Student: What surface does this nanobody cover on its target, a muconolactone isomerase domain-containing protein from Actinomycetes?

Here is the target: MADFLVTIDTTGVIALPVDTRVDVIDRERAAGLALIEAGTLKRIWRLPGEKGNVGIWSARDADELHDVLQSLPIFPYARFEVRALATHPLISGDYNFARA

And the starting nanobody: QVQLVESGGGLVQTGGSLRLSCAASGRTDIISRVGWFRQAPGKEREFVSSISTRIGVKFYANSVKGRFTISRDNAKNTVYLQMNSLKAEDTAVYYCAAARKLNLAAFEEKYFDYWGQGTQVTVSS

Folding the sequences together gives this model.
């Protein structure tokens, strides 16, 4: 399992016509809660002053992450930025990198 | 080709429990989620619960939250629906369904590609 930093700009969701926006947001909230419960979405934050969020997502690899993200109700309307995260030596206990 | 076979239905008193099973066979590698629908006489078939086969994301209809639990045994390609605190309104034919696409929070029948034959659940007072 790998971790990814995912930033979501939801400006395009908020711009939707009201009936479509309410449906998408209701379904997205349900998806988000279920992903948190499953452990796929580890942490999520608002970005002060911005329409969107940032979170830590867990997936086997980038292909699995993409499949999950494209399955979200907001996917057609939101923008996603993804940065893969590697294990830091302070967490893994491997301190040899500093001596090379 | 995917085949779905339900089992575990029957007659139970109000407040009782049943465990439904859905065994999948064939091309199970193409299935992203498995769910349960139910149809009471004279009503349209409605979503009950679903589970994604890879990441274990679960959904429940509001009417069953806290009473029903969906789970999967990946080794057996079998999905279970544990139904507790059963009520008369839970009486229906329960259908197992499977979808190729993940489509999180998409609960309508049109999102499910494969269907079982159904199993009767009857809750008597």
């Amino acid at each position: 399992m790998a971790d990814f930093l995912v930033t979501i700009d939801t400006t395009g969701v908020i711009a939707l016509p009201v009936d479509t926006r309410v449906d998408v947001i209701d379904r997205e909230r349900a998806a988000g809660l279920a992903l948190i419960e499953a452990g796929t979405l580890k942490r999520i934050w608002r970005l002060p002053g911005e329409k969107g969020n940032v979170g830590i997502w867990s997936a086997r690899d980038a292909d699995e992450l993409h499949d999950v993200l494209q399955s979200l109700p907001i996917f057609p309307y939101a923008r996603f930025e993804v940065r893969a995260l590697a294990t830091h030596p302070l967490i893994s206990g491997d301190y040899n990198f500093a001596r090379a | 080709q995917v085949q779905l076979v339900e089992s575990g239905g029957g007659l139970v008193q109000t407040g009782g429990s049943l465990r439904l099973s859905c065994a999948a066979s064939g091309r199970t590698d193409i299935i992203s989620r498995v769910g349960w629908f139910r149809q009471a006489p004279g009503k349209e078939r409605e979503f009950v619960s679903s589970i994604s086969t890879r990441i274990g994301v679960k959904f429940y209809a509001n009417s069953v939250k806290g009473r029903f639990t969906i789970s999967r045994d990946n080794a057996k390609n079998t999905v279970y629906l544990q139904m507790n605190s059963l009520k008369a309104e839970d009486t229906a034919v329960y259908y197992c369904a499977a979808a190729r696409k993940l489509n999180l929070a998409a609960f309508e029948e049109k999102y499910f590609d494969y269907w079982g034959q159904g199993t009767q659940v009857t809750v008597s007072s």

Tutor: It covers two helical stretches of the target, R27 to A38 and E64 to S71, plus neighboring loops, using CDR2 and CDR3. Numbering is sequential along each chain, not an antibody scheme. All structures and binding effects here are computed predictions, not experimental findings.

Student: What does the binder change A106G do in CDR3?

Tutor: The design is predicted to bind more tightly and becomes the parent sequence. A106 has no lasting target contact, and glycine only grazes target R27. But binder A105 gains a backbone hydrogen bond to R27, and binder E108 a salt bridge with it. Glycine probably lets the loop settle around that arginine.

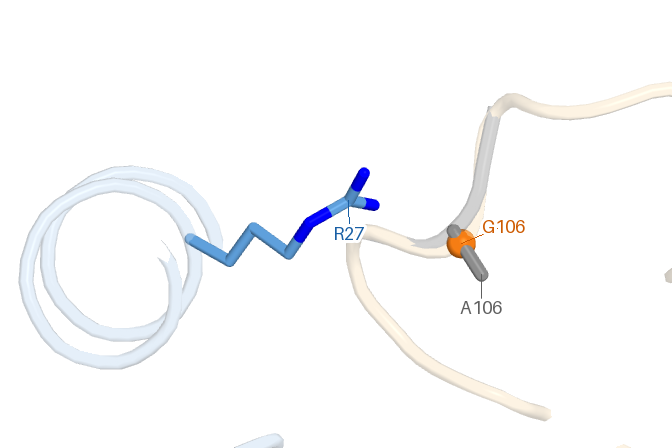
A106G near target R27, with the old side chain gray, the new one orange and target residues blue. In every panel, a dashed line is a polar contact in that particular model; the text counts only contacts that most of the models share.

Student: And E108Q, further along that loop?

Tutor: The modelled interface deteriorates sharply. Glutamine has a similar size but no charge, and the salt bridge to target R27 disappears, along with binder A105's backbone hydrogen bond. The charge pair seems to help organize this region, so E108 stays.

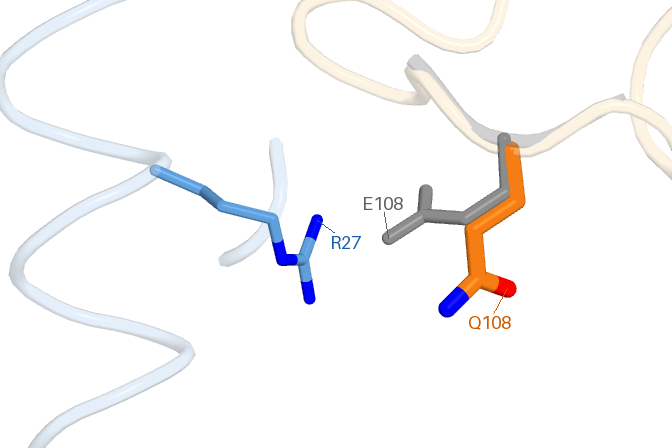
E108Q beside target R27.

Student: What about I55L in CDR2?

Tutor: It is predicted to be beneficial, and joins G106 in the parent sequence. Both isomers rest against target E64, so the contacts don't explain the gain. Leucine's branch point, further from the backbone, may fit better.

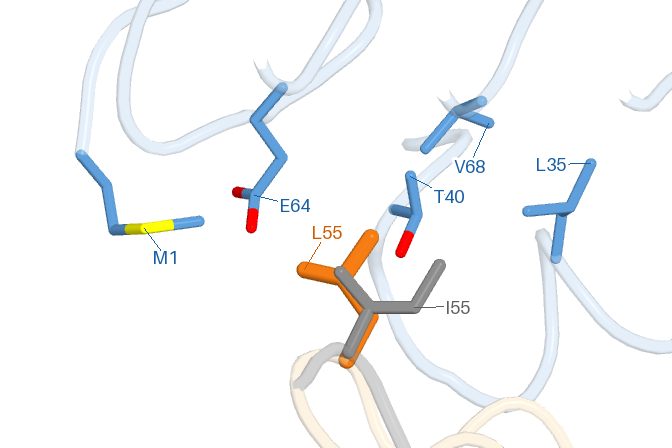
I55L among target M1, L35, T40, E64 and V68.

Student: Next door, G56N?

Tutor: That change is predicted to be neutral and isn't kept. Either residue only brushes target A38, so asparagine apparently has room but little to do.

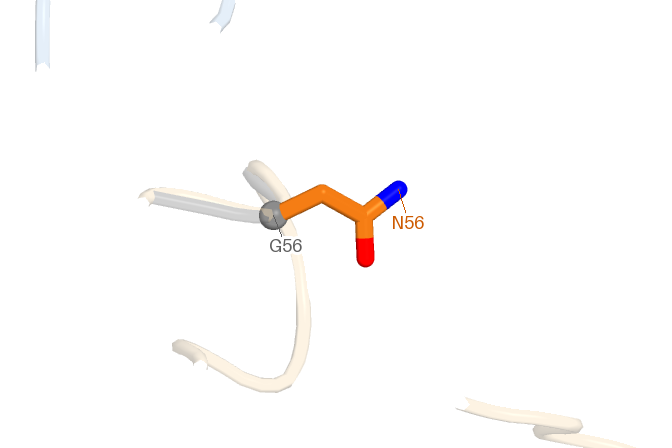
G56N, with no target residue close enough to draw.

Student: How does G106Y fare?

Tutor: It is predicted to bind much more weakly. Glycine sits just beside target R27, whereas the tyrosine design cannot be placed reliably on the target. With glycine also preferred to alanine, this position probably needs minimal bulk or a flexible backbone.

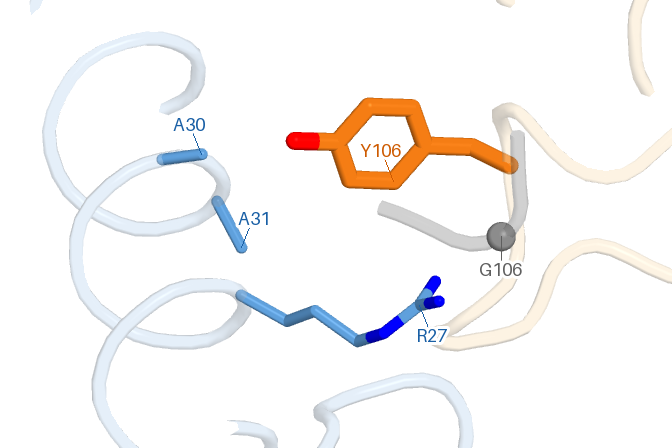
G106Y overlaid on the parent's pose, near target R27, A30 and A31.

Student: What happens with L104P in CDR3?

Tutor: The change is predicted to be strongly deleterious. Leucine nestles against target L35 and S71 and forms a backbone-to-backbone hydrogen bond with S71. With proline, no dependable binding mode emerges. Proline lacks an amide hydrogen and restricts the backbone, so it may spoil both the bonding and the fit.

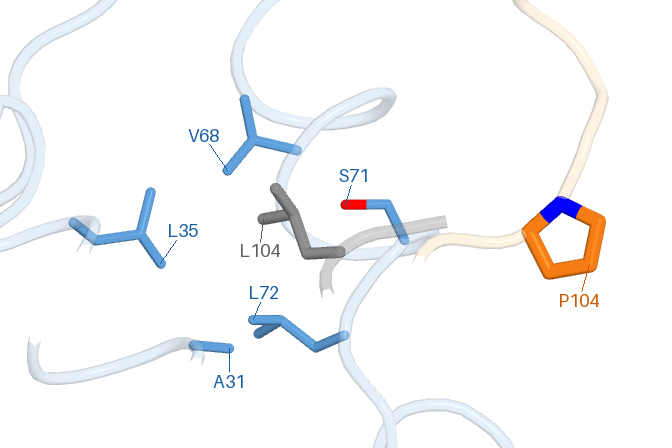
L104P overlaid on the parent's pose, among target A31, L35, V68, S71 and L72.

Student: And L104K?

Tutor: Predicted binding is far weaker, and the placement is uncertain. Lysine allows a normal backbone, but would bring a charge to the greasy surface around target L35, probably at a cost in lost hydration.

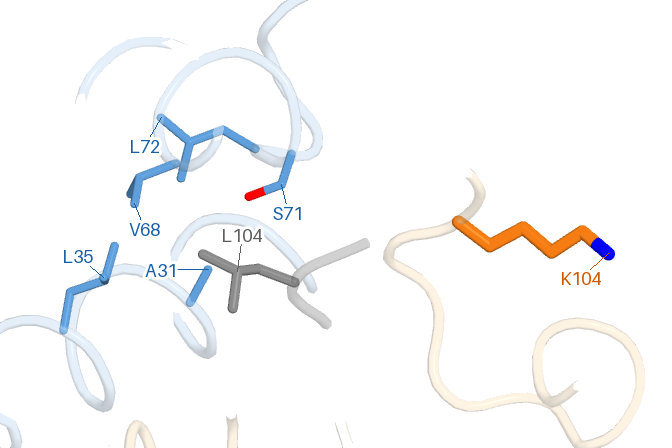
L104K overlaid on the parent's pose, among target A31, L35, V68, S71 and L72.

Student: What about V57A/N103R, one change in each loop?

Tutor: The modelled interface deteriorates greatly, leaving no trustworthy arrangement. In the parent sequence, V57 lies against target A34, L35 and A38, while N103 skims S71. Lost hydrophobic contact or arginine's bulk could be responsible, and this design can't separate them.

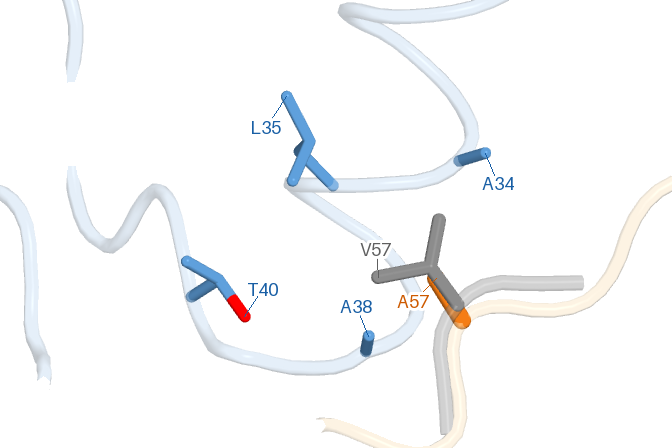
V57A from the paired change, overlaid on the parent's pose near target A34, L35, A38 and T40.

Student: How about L104V?

Tutor: It is predicted to be highly deleterious, with no settled position on the target. Valine is hydrophobic too, but shorter and branched next to the backbone. Reaching target L35 while bonding to S71 seems to require leucine's shape as well as its chemistry.

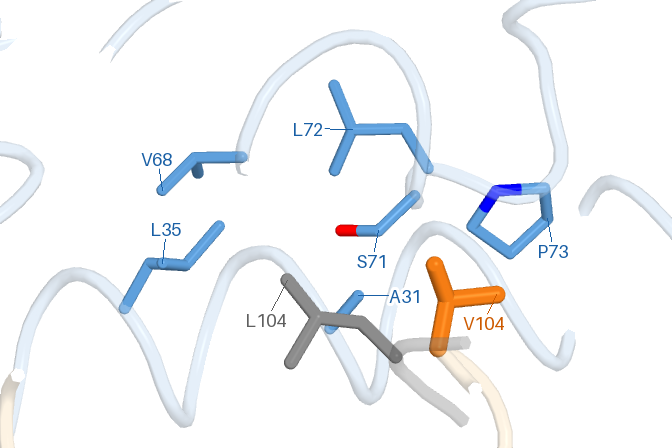
L104V overlaid on the parent's pose, among target A31, L35, V68, S71, L72 and P73.

Student: Back in CDR2, L55N?

Tutor: This design is predicted to bind far more weakly. Leucine's contact with target E64 gives way to an unresolved binding mode. Although E64 is charged, its stem is nonpolar and target L35 and V68 are nearby, which may make a polar amide unsuitable.

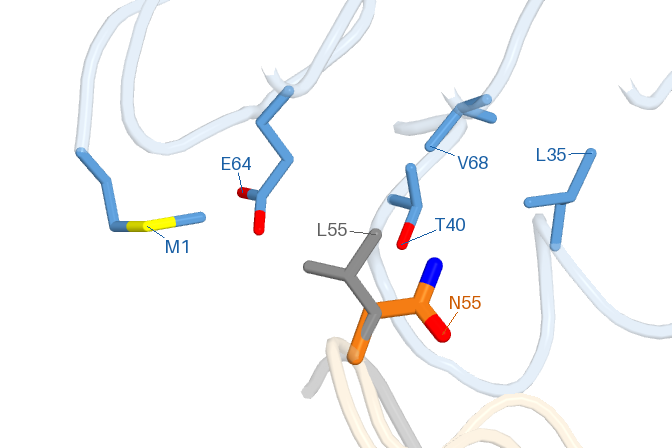
L55N overlaid on the parent's pose, among target M1, L35, T40, E64 and V68.

Student: What does L102T do?

Tutor: The modelled interface deteriorates severely. This CDR3 leucine covers target V68 and S71, while the threonine design finds no reliable fit. A shorter, more polar side chain presumably shields V68 poorly.

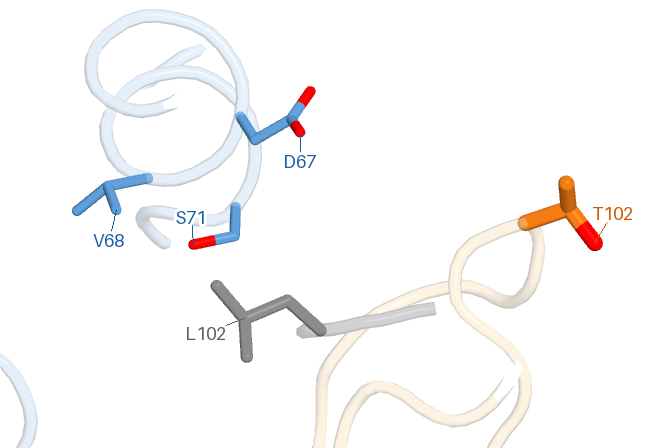
L102T overlaid on the parent's pose, near target D67, V68 and S71.

Student: And A105Q?

Tutor: Binding is predicted to be weaker, so alanine stays. Alanine sits against target R27 and bonds to it through the binder's backbone. Glutamine instead bonds to R27's backbone and also reaches target P73. Binder L102 trades target S71 for D67, binder F59 loses A30, and binder L104 loses L35. The added bulk appears to shift the whole interface.

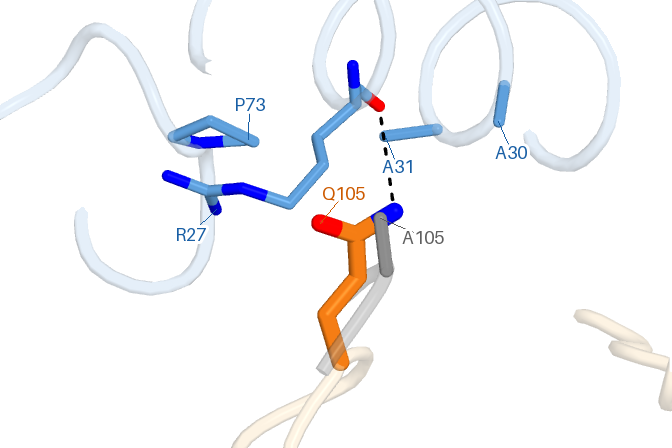
A105Q among target R27, A30, A31 and P73.

Student: What comes of R54L/L55D in CDR2?

Tutor: The pair is predicted to be very deleterious, and the complex is poorly defined. Binder R54 lies against the like-charged target R60, but also forms a salt bridge with E64. Leucine removes both the repulsion and the bridge, while D55 would put a negative charge beside E64. Either change could account for the loss.

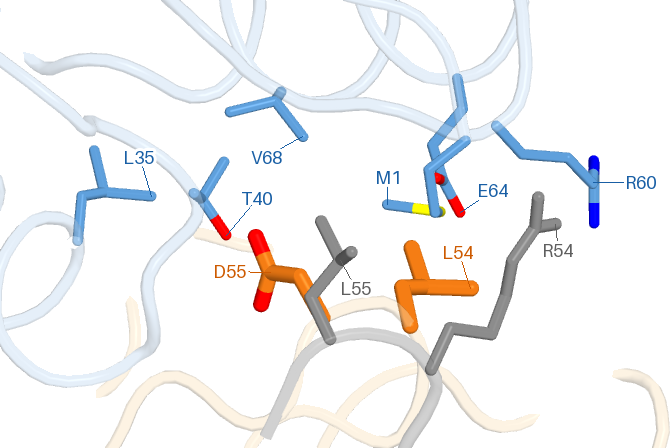
R54L/L55D overlaid on the parent's pose, among target M1, L35, T40, R60, E64 and V68.

Student: And S32K/N103K?

Tutor: The modelled interface improves, and both lysines enter the parent sequence. In CDR1, S32 makes no persistent contact, whereas K32 forms a salt bridge with target D67. K103, like asparagine, only skims target S71. The bridge is a plausible explanation, but neither change is tested alone.

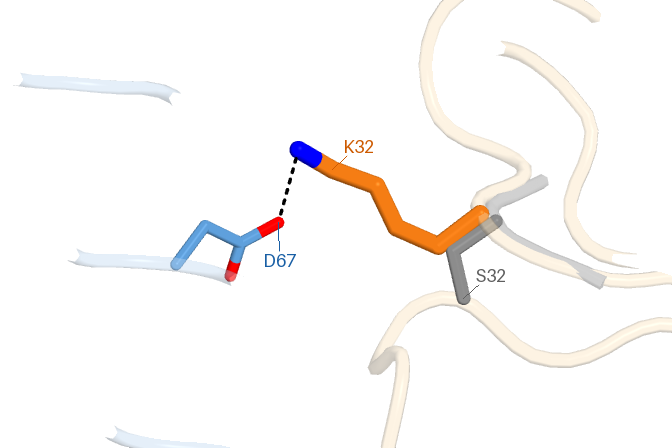
S32K from the paired change, beside target D67.

Student: How does A105V turn out?

Tutor: It is predicted to bind more weakly. Valine touches target R27, A31 and P73, and binder L102 gains D67, but the backbone hydrogen bond to R27 goes. So do binder E108's salt bridge, L104's backbone bond to S71 and F59's contact with A30. Even modest bulk seems to displace the loop.

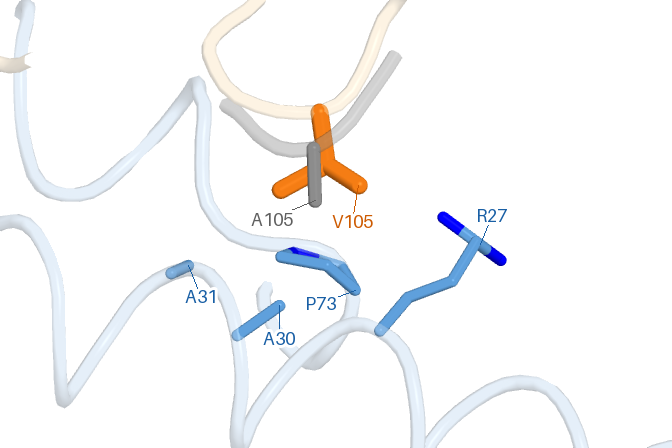
A105V among target R27, A30, A31 and P73.

Student: What about V57A by itself?

Tutor: Alone it is predicted to be strongly deleterious, with no credible placement. Alanine probably can't fill the space valine occupies against target A34, L35 and A38. This change could therefore explain the V57A/N103R result, though arginine's own effect remains unknown.

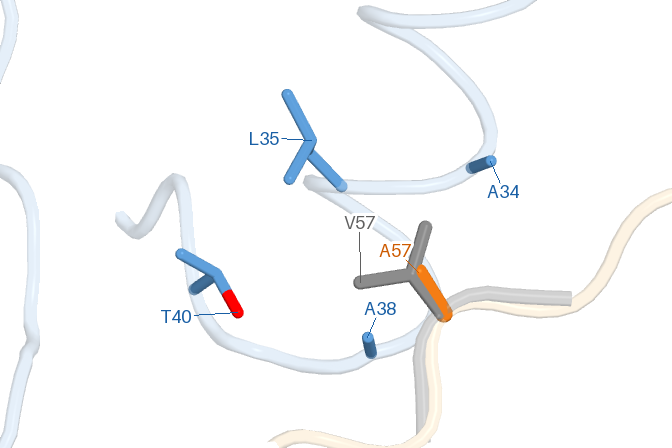
V57A overlaid on the parent's pose, near target A34, L35, A38 and T40.

Student: And K58Q/F59W, just along CDR2?

Tutor: Predicted binding is much weaker, and the orientation becomes uncertain. K58 only brushes target A34, while F59 lies across A30, A31 and A34. Those alanines offer a shallow surface that suits a flat ring. Tryptophan may be too large, but the lost lysine could also matter.

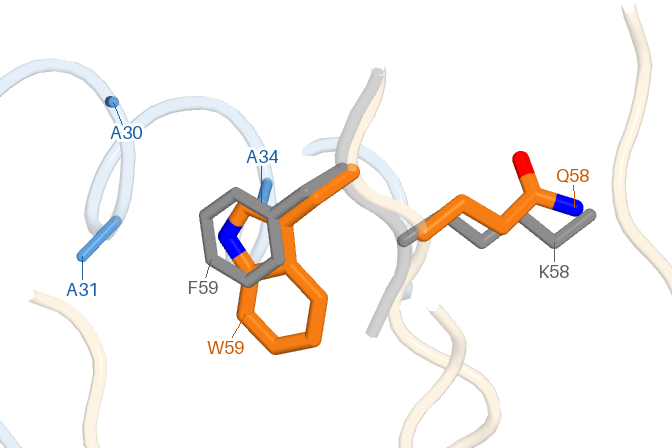
K58Q/F59W overlaid on the parent's pose, near target A30, A31 and A34.

Student: What does A105F give?

Tutor: The modelled interface deteriorates markedly. The ring meets target R27, A31 and P73, but alanine's backbone hydrogen bond is lost. Binder K32 loses its bridge to D67, F59 leaves A30, and L102 moves from S71 to D67. As with glutamine and valine, a larger residue apparently gains local contact at its neighbors' expense.

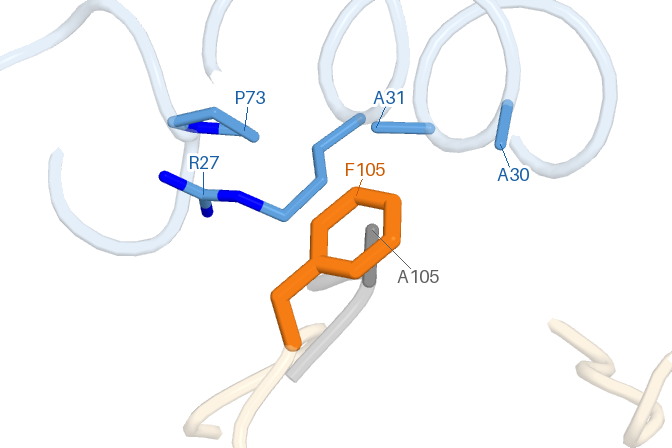
A105F among target R27, A30, A31 and P73.

Student: And L104D?

Tutor: It is predicted to bind far more weakly. Aspartate forms a salt bridge with target R27, but gives up leucine's contacts with L35 and S71, including the backbone bond. Binder A105 loses its bond to R27, F59 loses A30, and L102 swaps S71 for D67. The new charge pair seems a poor substitute for a hydrophobic anchor.

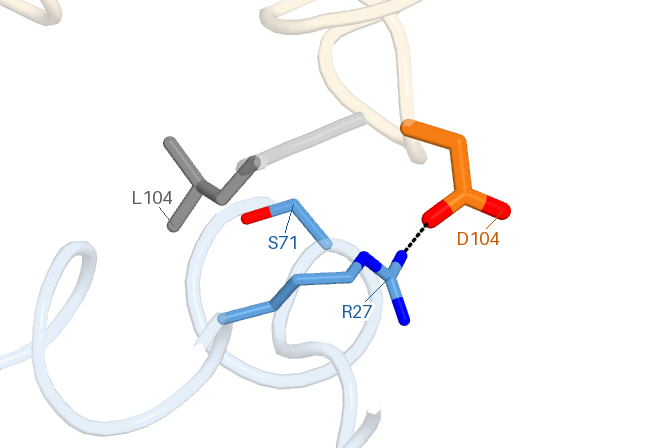
L104D near target R27 and S71, with the parent binder overlaid on the new pose.

Student: Which design comes out best overall?

Tutor: The one carrying S32K/I55L/N103K/A106G. It is predicted to bind much more tightly than the starting nanobody, with a confidently modelled interface.

Its sequence is: QVQLVESGGGLVQTGGSLRLSCAASGRTDIIKRVGWFRQAPGKEREFVSSISTRLGVKFYANSVKGRFTISRDNAKNTVYLQMNSLKAEDTAVYYCAAARKLKLAGFEEKYFDYWGQGTQVTVSS

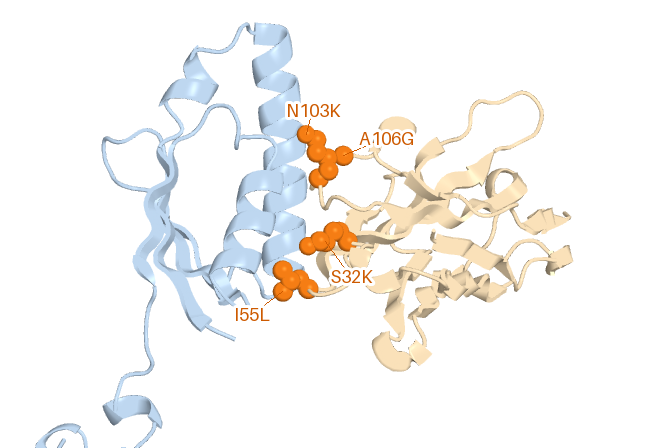
The final complex, with the target pale blue, the binder pale orange and side chains differing from the start as orange spheres.

Student: So what does this target want from a binder?

Tutor: The predictions favor a closely fitted hydrophobic center. Binder V57 and F59 cover the target helix from A30 to A38, L104 spans L35 and S71 with a backbone bond, L102 covers V68, and L55 rests against E64. Around that center they favor complementary charges: binder E108 for target R27 and, less certainly because they aren't tested alone, K32 for D67 and R54 for E64. Near R27 they favor alanine at binder position 105 and glycine at 106. They argue against bulk at those two positions, removing E108's charge, shortening V57, and putting polar residues in place of the central leucines, even when that buys a new salt bridge.